# Design review: a helical minibinder against dUTPase

Target, deoxyuridine 5'-triphosphate nucleotidohydrolase (dUTPase): MTEYTLKIKLLKEDAKLPQYAHDNDAGMDLFSTEDKIINPGKHALILTGISIELPENTEAQIRPRSGLALKNGVTVLNTPGTIDAGYRGEIGIILINHGEKNFQVEKGMKIAQMVIKPIVKVNIEEVKMLSESQRGKGGFGSTGK

Starting minibinder, 71 residues: DPELEHELKQLLEIYEHQLGVADFYLKKTIRKFEQGDYAGALHAFNKYMEVVAYASSVAREIADVIRKLAQ

Structure prediction before any mutation:
């Protein structure tokens, strides 16, 4: 089992360390250090107050929080959506408000998720058929429901 | 116009941050080139180009807002 250590530097007094939301989650929550209003259709930078040191051969992916996207129409616009090993700049989250109302970002609010992944390379193989899966066999039969 | 001034401030924050990200990838490109890792250099430069493309769209928004404020 490969165990990775993510080193994190707090750049501001009120910055928070990323936290996993659940025991088995791949993603950890990132927190705002700012109060900002994002008007409908606009995008804004929200600073996290942290920088990170990724282990070699890993990357960080910045992902939207499903709650903000589903309930508020607010998602992450970062480009690129990944952070490469060696980046030491402050992590900033660019949020875009696709909703119809102003969205208030508050200090300490969870604004994005970060997932740390090993970089995996694959060989590509074209096939004519894929193997069957347990779910594929458990679908509807001729008897219905 | 306080609405335009607020928008400009937010756009400038994005732009400045993205220039920092672009600088990182450009420097990574140069390092990979110096190491003889040309595939790595190309990969880093492609990331640089993605960042610059977005930064350029933000710059166009900035110019538009400045034009409105200068009327």
């Amino acid at each position: 089992m490969t165990e990775y250590t993510l080193k994190i530097k707090l750049l501001k007094e009120d910055a928070k360390l990323p936290q996993y939301a659940h025991d088995n989650d791949a993603g950890m929550d990132l927190f705002s250090t700012e109060d900002k209003i994002i008007n409908p259709g606009k995008h804004a930078l929200i600073l996290t107050g942290i920088s990170i040191e990724l282990p070699e051969n890993t990357e960080a992916q910045i992902r939207p929080r499903s709650g903000l996207a589903l309930k508020n129409g607010v998602t992450v616009l970062n480009t690129p959506g990944t952070i490469d090993a060696g980046y030491r700049g402050e992590i900033g989250i660019i949020l875009i408000n696709h909703g119809e109302k102003n969205f208030q970002v508050e200090k300490g609010m969870k604004i994005a998720q970060m997932v740390i992944k090993p970089i995996v390379k694959v060989n590509i193989e074209e096939v004519k058929m894929l193997s069957e899966s347990q779910r594929g066999k458990g679908g509807f039969g001729s008897t219905g429901k | 116009d306080p609405e335009l001034e607020h928008e400009l401030k937010q756009l400038l924050e994005i732009y400045e941050h993205q220039l920092g990200v672009a600088d990182f990838y450009l420097k990574k490109t140069i390092r990979k080139f110096e190491q003889g890792d040309y595939a790595g250099a190309l990969h880093a430069f492609n990331k640089y180009m993605e960042v610059v493309a977005y930064a350029s769209s933000v710059a166009r928004e900035i110019a538009d807002v400045i034009r409105k404020l200068a009327q």

The site on the target combined a strand surface, including Lys36, Ile37, Lys42 to Leu45 and Ile94, with loops carrying Leu77, Thr79, Pro80, Asp84, Gly86 and Tyr87. Helix 1 of the starting binder crossed both regions, placing Ile14 on the strands and Val21 and Phe24 against target Tyr87. Helix 2 lay alongside, with binder Val51 against target Pro80 and binder Tyr54 beside target His43.

Every structure and outcome described here was computed, and none comes from a binding experiment. Each candidate was compared with its parent sequence, the best design up to that point.

## The middle of helix 1 and the Tyr87 loop

Candidate 1 carried Val21Ala in helix 1, and predicted binding was reduced. Valine had rested against the ring of target Tyr87. The alanine variant could not be placed reliably on the target, so its contacts are unknown, but a lone methyl group was probably too short to maintain that hydrophobic contact. Val21 was kept.

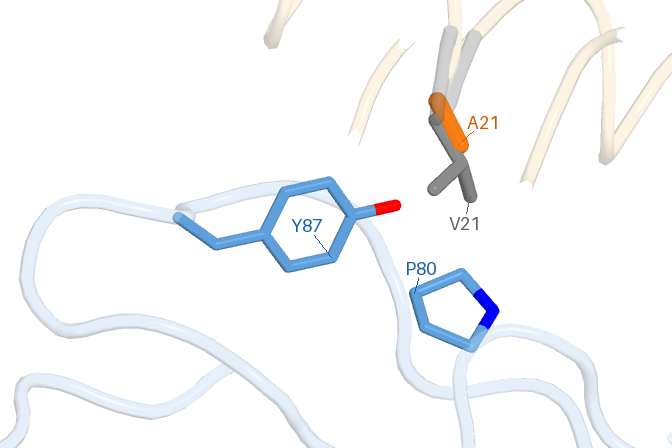
Val21Ala near target Pro80 and Tyr87, with the old side chain in gray, the new one in orange and target residues in blue. Dashes in these pictures mark polar contacts in a single prediction; the text goes by what most predictions agree on, which may be fewer bonds.

Candidate 2, Phe24Gly, one turn farther along, had a strongly negative predicted effect. The phenyl ring had covered target Asp84, Gly86 and Tyr87, and without it no dependable binding mode emerged. Glycine removes the whole side chain and also tends to destabilize helices, so both effects may have contributed. The starting design remained the parent sequence.

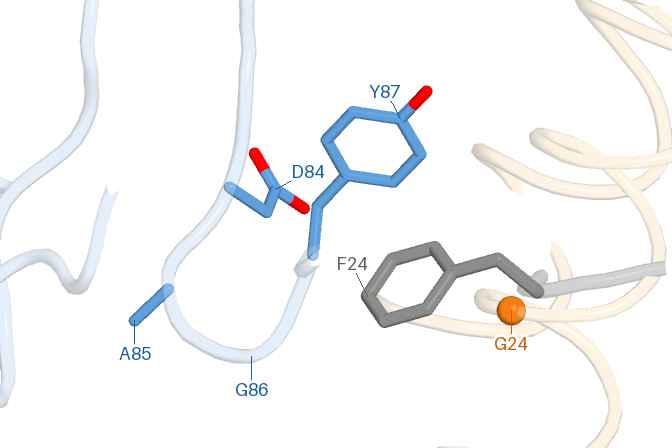
Phe24Gly beside target Asp84, Ala85, Gly86 and Tyr87.

Candidate 3 combined His17Tyr and Phe24Tyr in helix 1 and outperformed the parent sequence in silico. Binder His17 had leaned on target Leu45; tyrosine preserved that contact, reached Gly92, and hydrogen-bonded to the backbone of Glu90 and Gly92. Binder Tyr24 retained the packing of phenylalanine while adding hydrogen bonds to target Asp84 and the Tyr87 backbone.

Elsewhere, binder His6 gained a hydrogen bond to the target Ile37 backbone and binder Gln10 met target Ala44, while binder Tyr25 lost its hydrogen bond to Asp84. Tyrosine plausibly suits this surface because exposed backbone groups lie beside hydrophobic side chains, although neither mutation was tested alone. Both were carried forward.

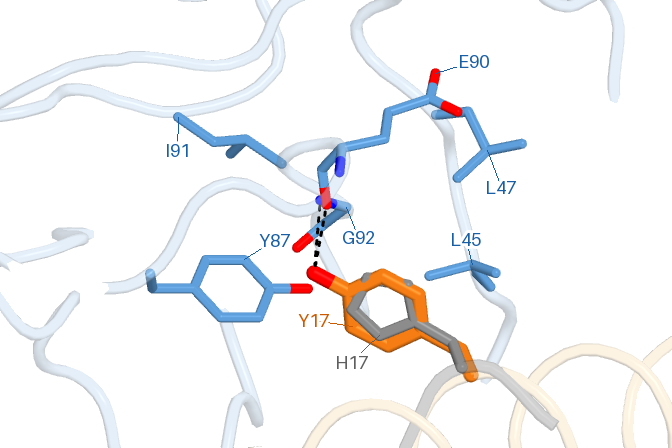
His17Tyr among target Leu45, Leu47, Tyr87, Glu90, Ile91 and Gly92.

## The start of helix 1 and the target strands

With Glu7Gln, candidate 4, predicted binding was essentially unchanged. Binder Glu7 had both lain against target Lys42 and formed a salt bridge with it, and neutral glutamine kept only the packing. The charge pair therefore seemed to contribute little, as is common where water competes for charged groups. The mutation was not retained.

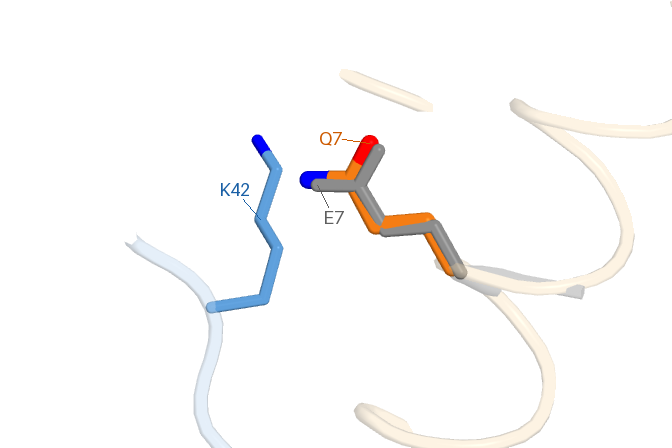
Glu7Gln next to target Lys42.

Candidate 5, His6Tyr, was predicted to bind more tightly. Old and new residues alike hydrogen-bonded to the backbone of target Ile37. The visible difference lay a turn away, where binder Gln10 gave up its own bond to that backbone to pack against and hydrogen-bond with target Lys36. The larger ring may have favored this rearrangement, since the contact at position 6 does not itself explain the gain. This became the parent sequence.

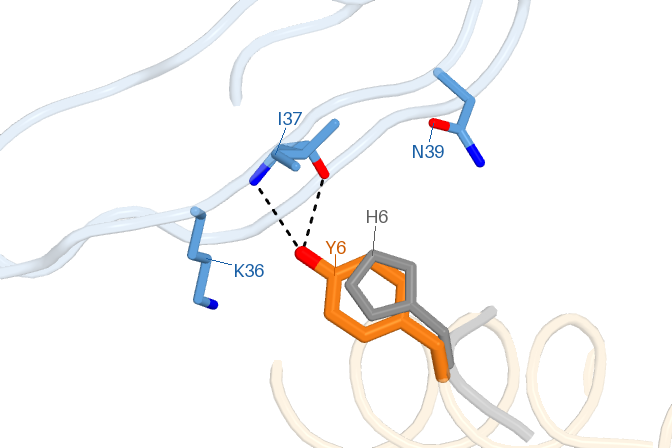
His6Tyr with target Lys36, Ile37 and Asn39.

## Helix 2 and its surroundings

Candidate 6 paired Tyr6Phe in helix 1 with Tyr54Phe in helix 2, and it underperformed in silico. Each mutation removed a hydroxyl. Binder Phe6 only grazed target Ile37, without the backbone hydrogen bond. Binder Phe54 still lay against target Leu77, Thr79 and Ile94 but lost both its packing and its hydrogen bond with His43. At least one hydroxyl was probably useful, though the pair cannot show which. Both tyrosines stayed.

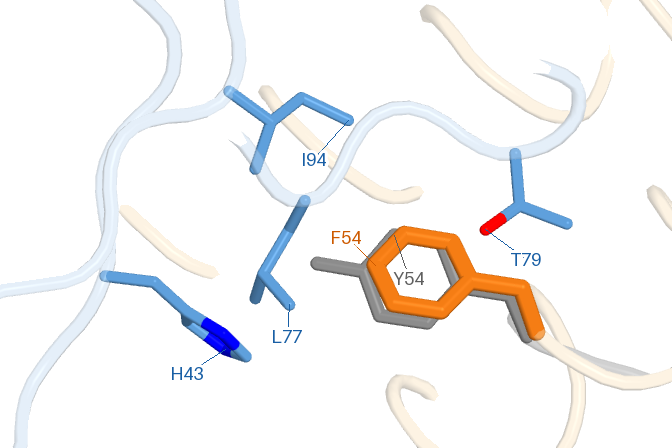
Tyr54Phe among target His43, Leu77, Thr79 and Ile94.

Candidate 7 introduced Met49Arg in helix 2, and the predicted effect was about neutral. Neither methionine nor arginine made lasting contact with the target, which may be why a switch from hydrophobic to charged was tolerated. The parent sequence kept methionine.

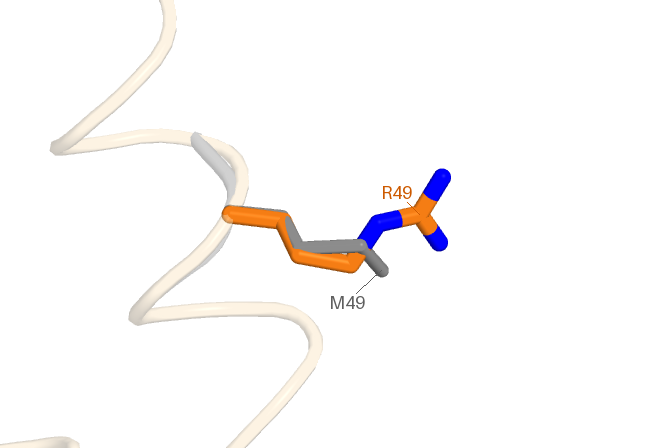
Met49Arg, with no target residue near enough to be drawn.

## The Asp84 to Tyr87 loop and its neighbors

Candidate 8 brought together Tyr24Phe and Tyr54His and was predicted to bind more weakly. Binder Phe24 stayed on target Gly86 and Tyr87 but lost its hydrogen bonds and its packing against Asp84. The smaller His54 reached target Leu77 and Thr79, but no longer His43 or Ile94. Binder Gln18 also let go of the target Thr79 backbone and Ile94. With losses on both helices, the cost could not be assigned to either mutation, and both were dropped.

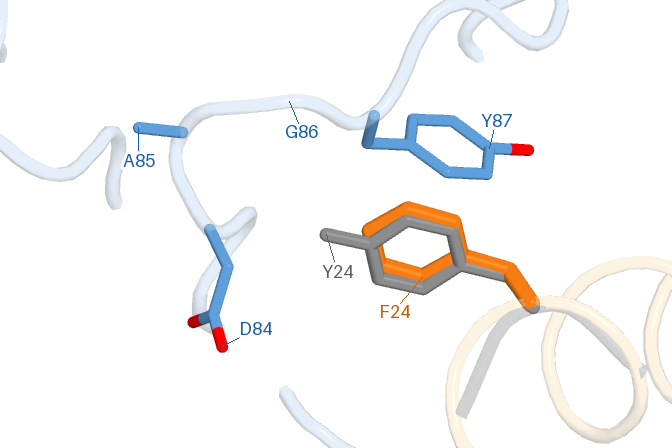
Tyr24Phe against target Asp84, Ala85, Gly86 and Tyr87.

In candidate 9, Tyr24Ile alone was predicted to diminish binding sharply. Of the tyrosine's contacts with target Asp84, Gly86 and Tyr87, isoleucine retained only packing against Tyr87. Binder Tyr25 also came away from target Pro80, and binder Lys28 lost its salt bridge to Asp84. A new hydrogen bond from binder Tyr17 to Tyr87 and a salt bridge from binder Lys47 to Asp84 evidently did not compensate. A short, branched side chain seemed unable to cover this loop as a flat ring did, and Tyr24 was kept.

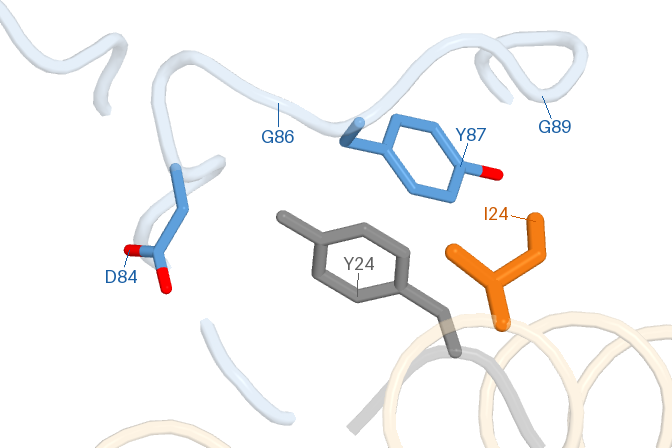
Tyr24Ile with target Asp84, Gly86, Tyr87 and Gly89.

Candidate 10 carried Tyr6Asn, Tyr24Lys and Glu50Tyr, and predicted binding was greatly reduced. In the parent sequence, Tyr6 had bonded to the target Ile37 backbone and Tyr24 had covered the Asp84 loop, while Glu50 in helix 2 only brushed target Thr79 and Pro80. The variant's placement was too uncertain to read new contacts. Loss of the ring at position 24 was a likely contributor, even though lysine could in principle pair with Asp84. None of the mutations was kept.

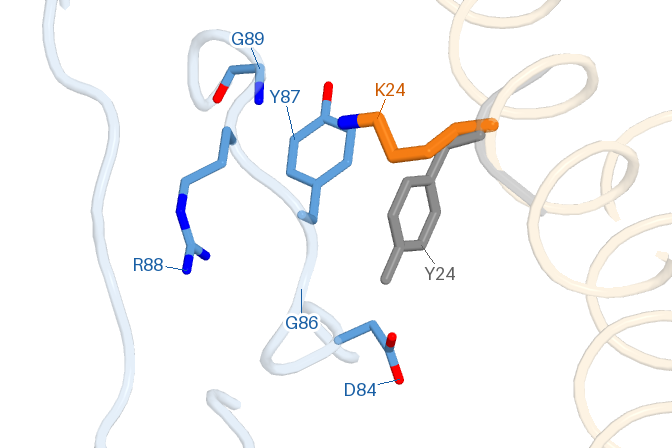
Tyr24Lys laid onto the parent sequence's pose, with target Asp84, Gly86, Tyr87, Arg88 and Gly89.

Candidate 11, with Glu3Arg, Tyr24Leu and Glu50Lys, underperformed in silico by a wide margin. Binder Glu3, at the start of helix 1, had made only glancing contact with target Asn39, and Glu50 was similarly peripheral. Again no trustworthy complex was obtained. Leucine offers neither the flat face nor the hydroxyl of tyrosine, which could explain the result, but the charge reversals may have added to it. The parent sequence stood.

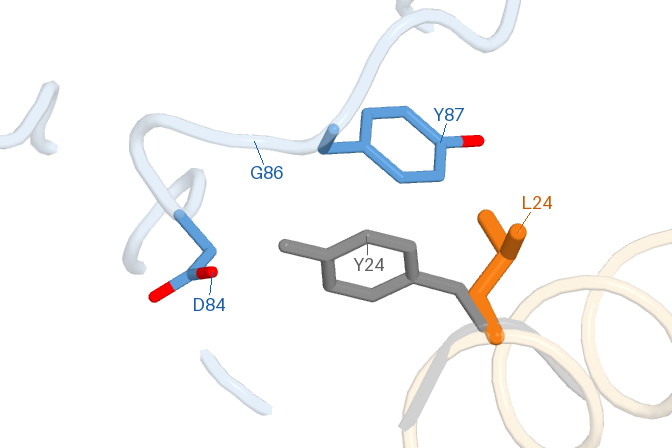
Tyr24Leu superimposed on the parent sequence's pose, beside target Asp84, Gly86 and Tyr87.

## Binder positions away from the target

Candidate 12 placed Leu42Glu in helix 2 and left predicted binding about the same. Neither residue engaged the target consistently, so there was no direct interaction to lose or gain. This candidate did not replace the parent sequence.

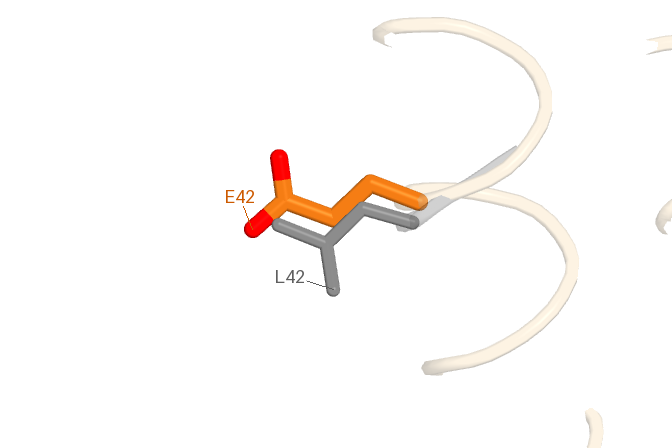
Leu42Glu, with no target residue within drawing distance.

Candidate 13 joined Phe33Lys in helix 1 to Leu42Glu and Met49Arg, and predicted binding was improved. None of these positions held a persistent target contact before or after, so the interface contacts offer no explanation. Exchanging hydrophobic side chains for charged, helix-compatible ones may have favored the binder's own fold. Leu42Glu and Met49Arg had each been neutral, but Phe33Lys was never tested alone, so the gain could belong to it or to the combination. All three were carried forward.

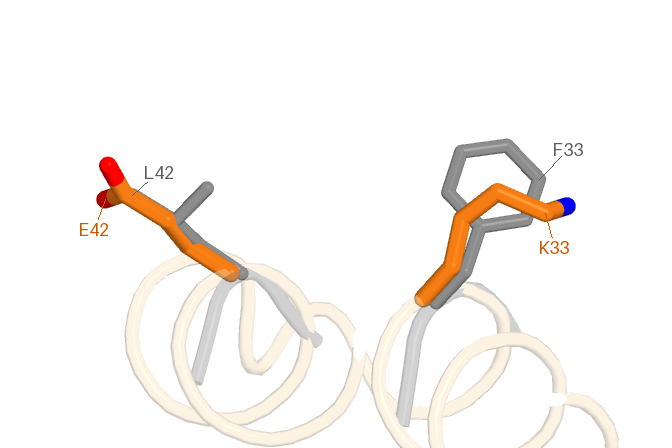
Phe33Lys and Leu42Glu, with no target residue close enough to appear.

## The Lys42 and His43 strand and the adjoining loops

For candidate 14, Glu7Asp with Tyr24Asp, the predicted effect was strongly negative. Binder Glu7 had rested against target Lys42, and Tyr24 had spanned the Asp84 loop; the variant could not be positioned with any certainty. Aspartate at position 24 removes the ring and would bring a negative charge near target Asp84, a plausible double penalty, though it was not separated from Glu7Asp. Both were discarded.

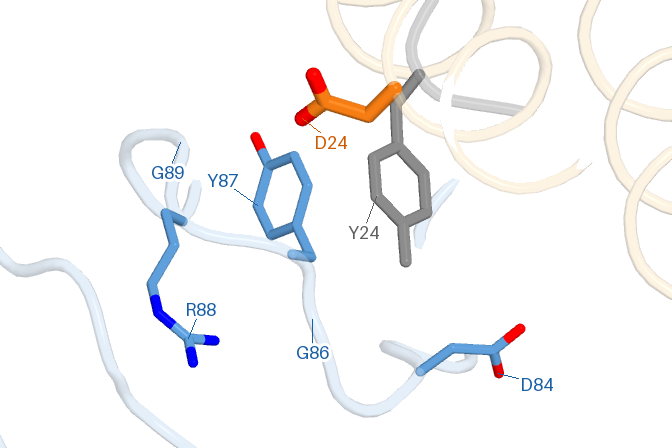
Tyr24Asp near target Asp84, Gly86, Tyr87, Arg88 and Gly89.

Candidate 15 combined Gln10Leu in helix 1 with Tyr54Arg in helix 2 and roughly matched the parent sequence in silico. Binder Leu10 lost the hydrogen bond to target Lys36 but still lay against it and added contact with Ala44. Binder Arg54 kept only target Thr79, giving up His43, Leu77 and Ile94, and binder Gln18 lost its bond to the Thr79 backbone. Better hydrophobic packing at position 10 may have offset these losses, or Tyr54 may have mattered less than its contacts suggested. Neither mutation was adopted.

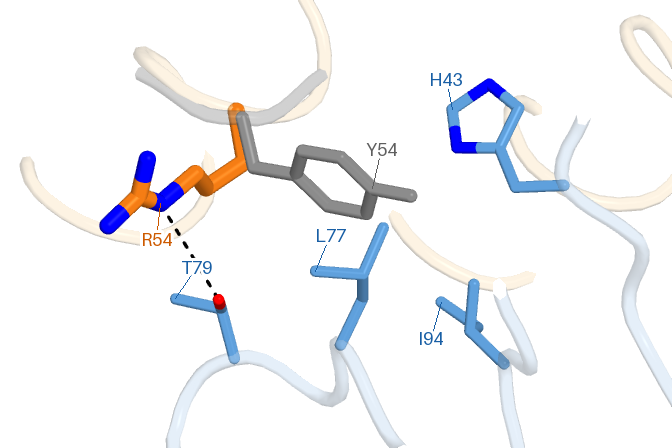
Tyr54Arg among target His43, Leu77, Thr79 and Ile94.

Candidate 16, Glu7Asp with Tyr24Leu, was predicted to bind far more weakly. Binder Asp7 stayed against target Lys42 and formed a salt bridge with it. Binder Leu24 touched only target Tyr87, with no hydrogen bonds and no coverage of Asp84 or Gly86. The resemblance to Tyr24Ile pointed to position 24 as the likelier cause. The parent sequence was retained.

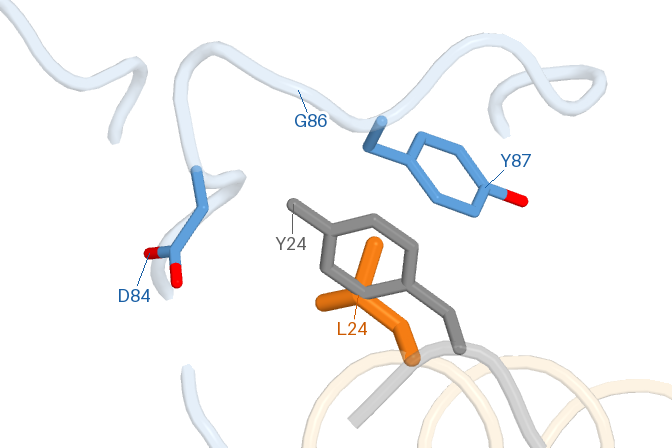
Tyr24Leu facing target Asp84, Gly86 and Tyr87.

In candidate 17, Glu7Ser together with the helix 2 mutations Lys47Pro and Glu61Arg was predicted to diminish binding greatly. Binder Ser7 scarcely reached target Lys42. Binder Lys47 had lightly touched target Pro80 and Thr82, and proline skimmed only Pro80. Binder Arg61 lost the glutamate's hydrogen bond to target His43 and brought a positive charge close to Lys42. That repulsion and the strain of a proline within a helix were both credible causes, but they could not be separated. None was carried forward.

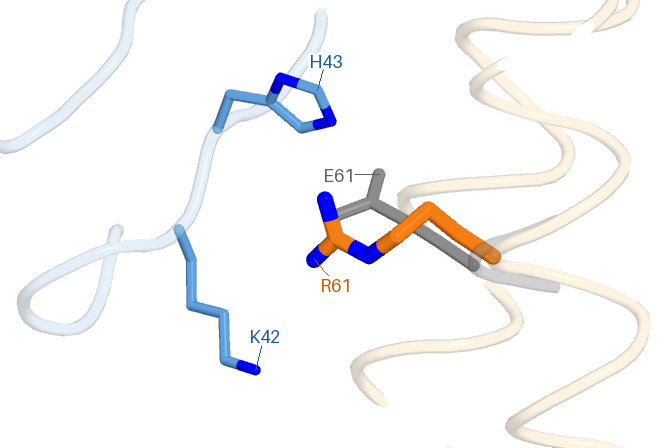
Glu61Arg beside target Lys42 and His43.

## The whole interface

The best design was candidate 13, which carried His6Tyr, His17Tyr, Phe24Tyr, Phe33Lys, Leu42Glu and Met49Arg. It far outperformed the starting design in silico, and its interface was modelled with confidence.

Final sequence: DPELEYELKQLLEIYEYQLGVADYYLKKTIRKKEQGDYAGAEHAFNKYREVVAYASSVAREIADVIRKLAQ

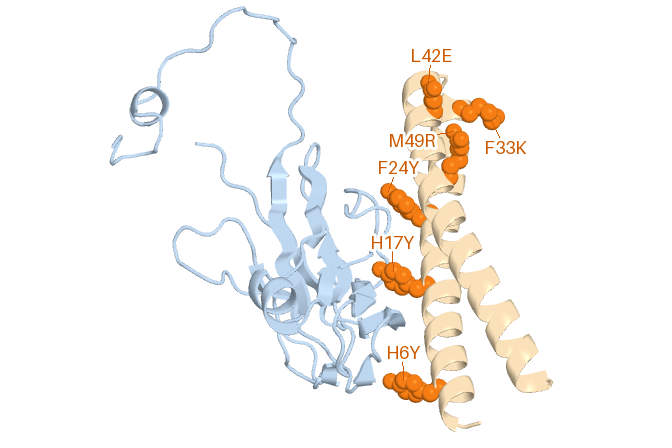
The final complex, with the target in pale blue, the binder in pale orange and side chains that differ from the start as orange spheres.

The predictions most clearly favored an aromatic ring at binder position 24, lying across target Asp84, Gly86 and Tyr87. Tyrosine added hydrogen bonds there, although its advantage over phenylalanine was never isolated. They also favored valine over alanine at position 21, tyrosine over histidine at position 6 beside target Ile37 and, together with Tyr24, a tyrosine at position 17 reaching the target backbone at Glu90 and Gly92.

Binder Ile14 and Val51 supplied hydrophobic packing, Tyr25 lay against target Pro80, Gln18 bonded to the target Thr79 backbone, and Glu13 and Lys28 paired with target Lys36 and Asp84, respectively; none of these was mutated. Tyrosine gave the fullest contacts at position 54, though arginine was tolerated alongside Leu10. Position 7 did not appear to need a charge, and charged residues at positions 33, 42 and 49 were favored as a set.

Above all, the predictions argued against a nonaromatic residue at position 24: every candidate with glycine, isoleucine, leucine, lysine or aspartate there fared far worse. More tentatively, they disfavored removing the hydroxyls at positions 6 and 54 together, putting proline within helix 2, and placing a positive charge at position 61 near target Lys42.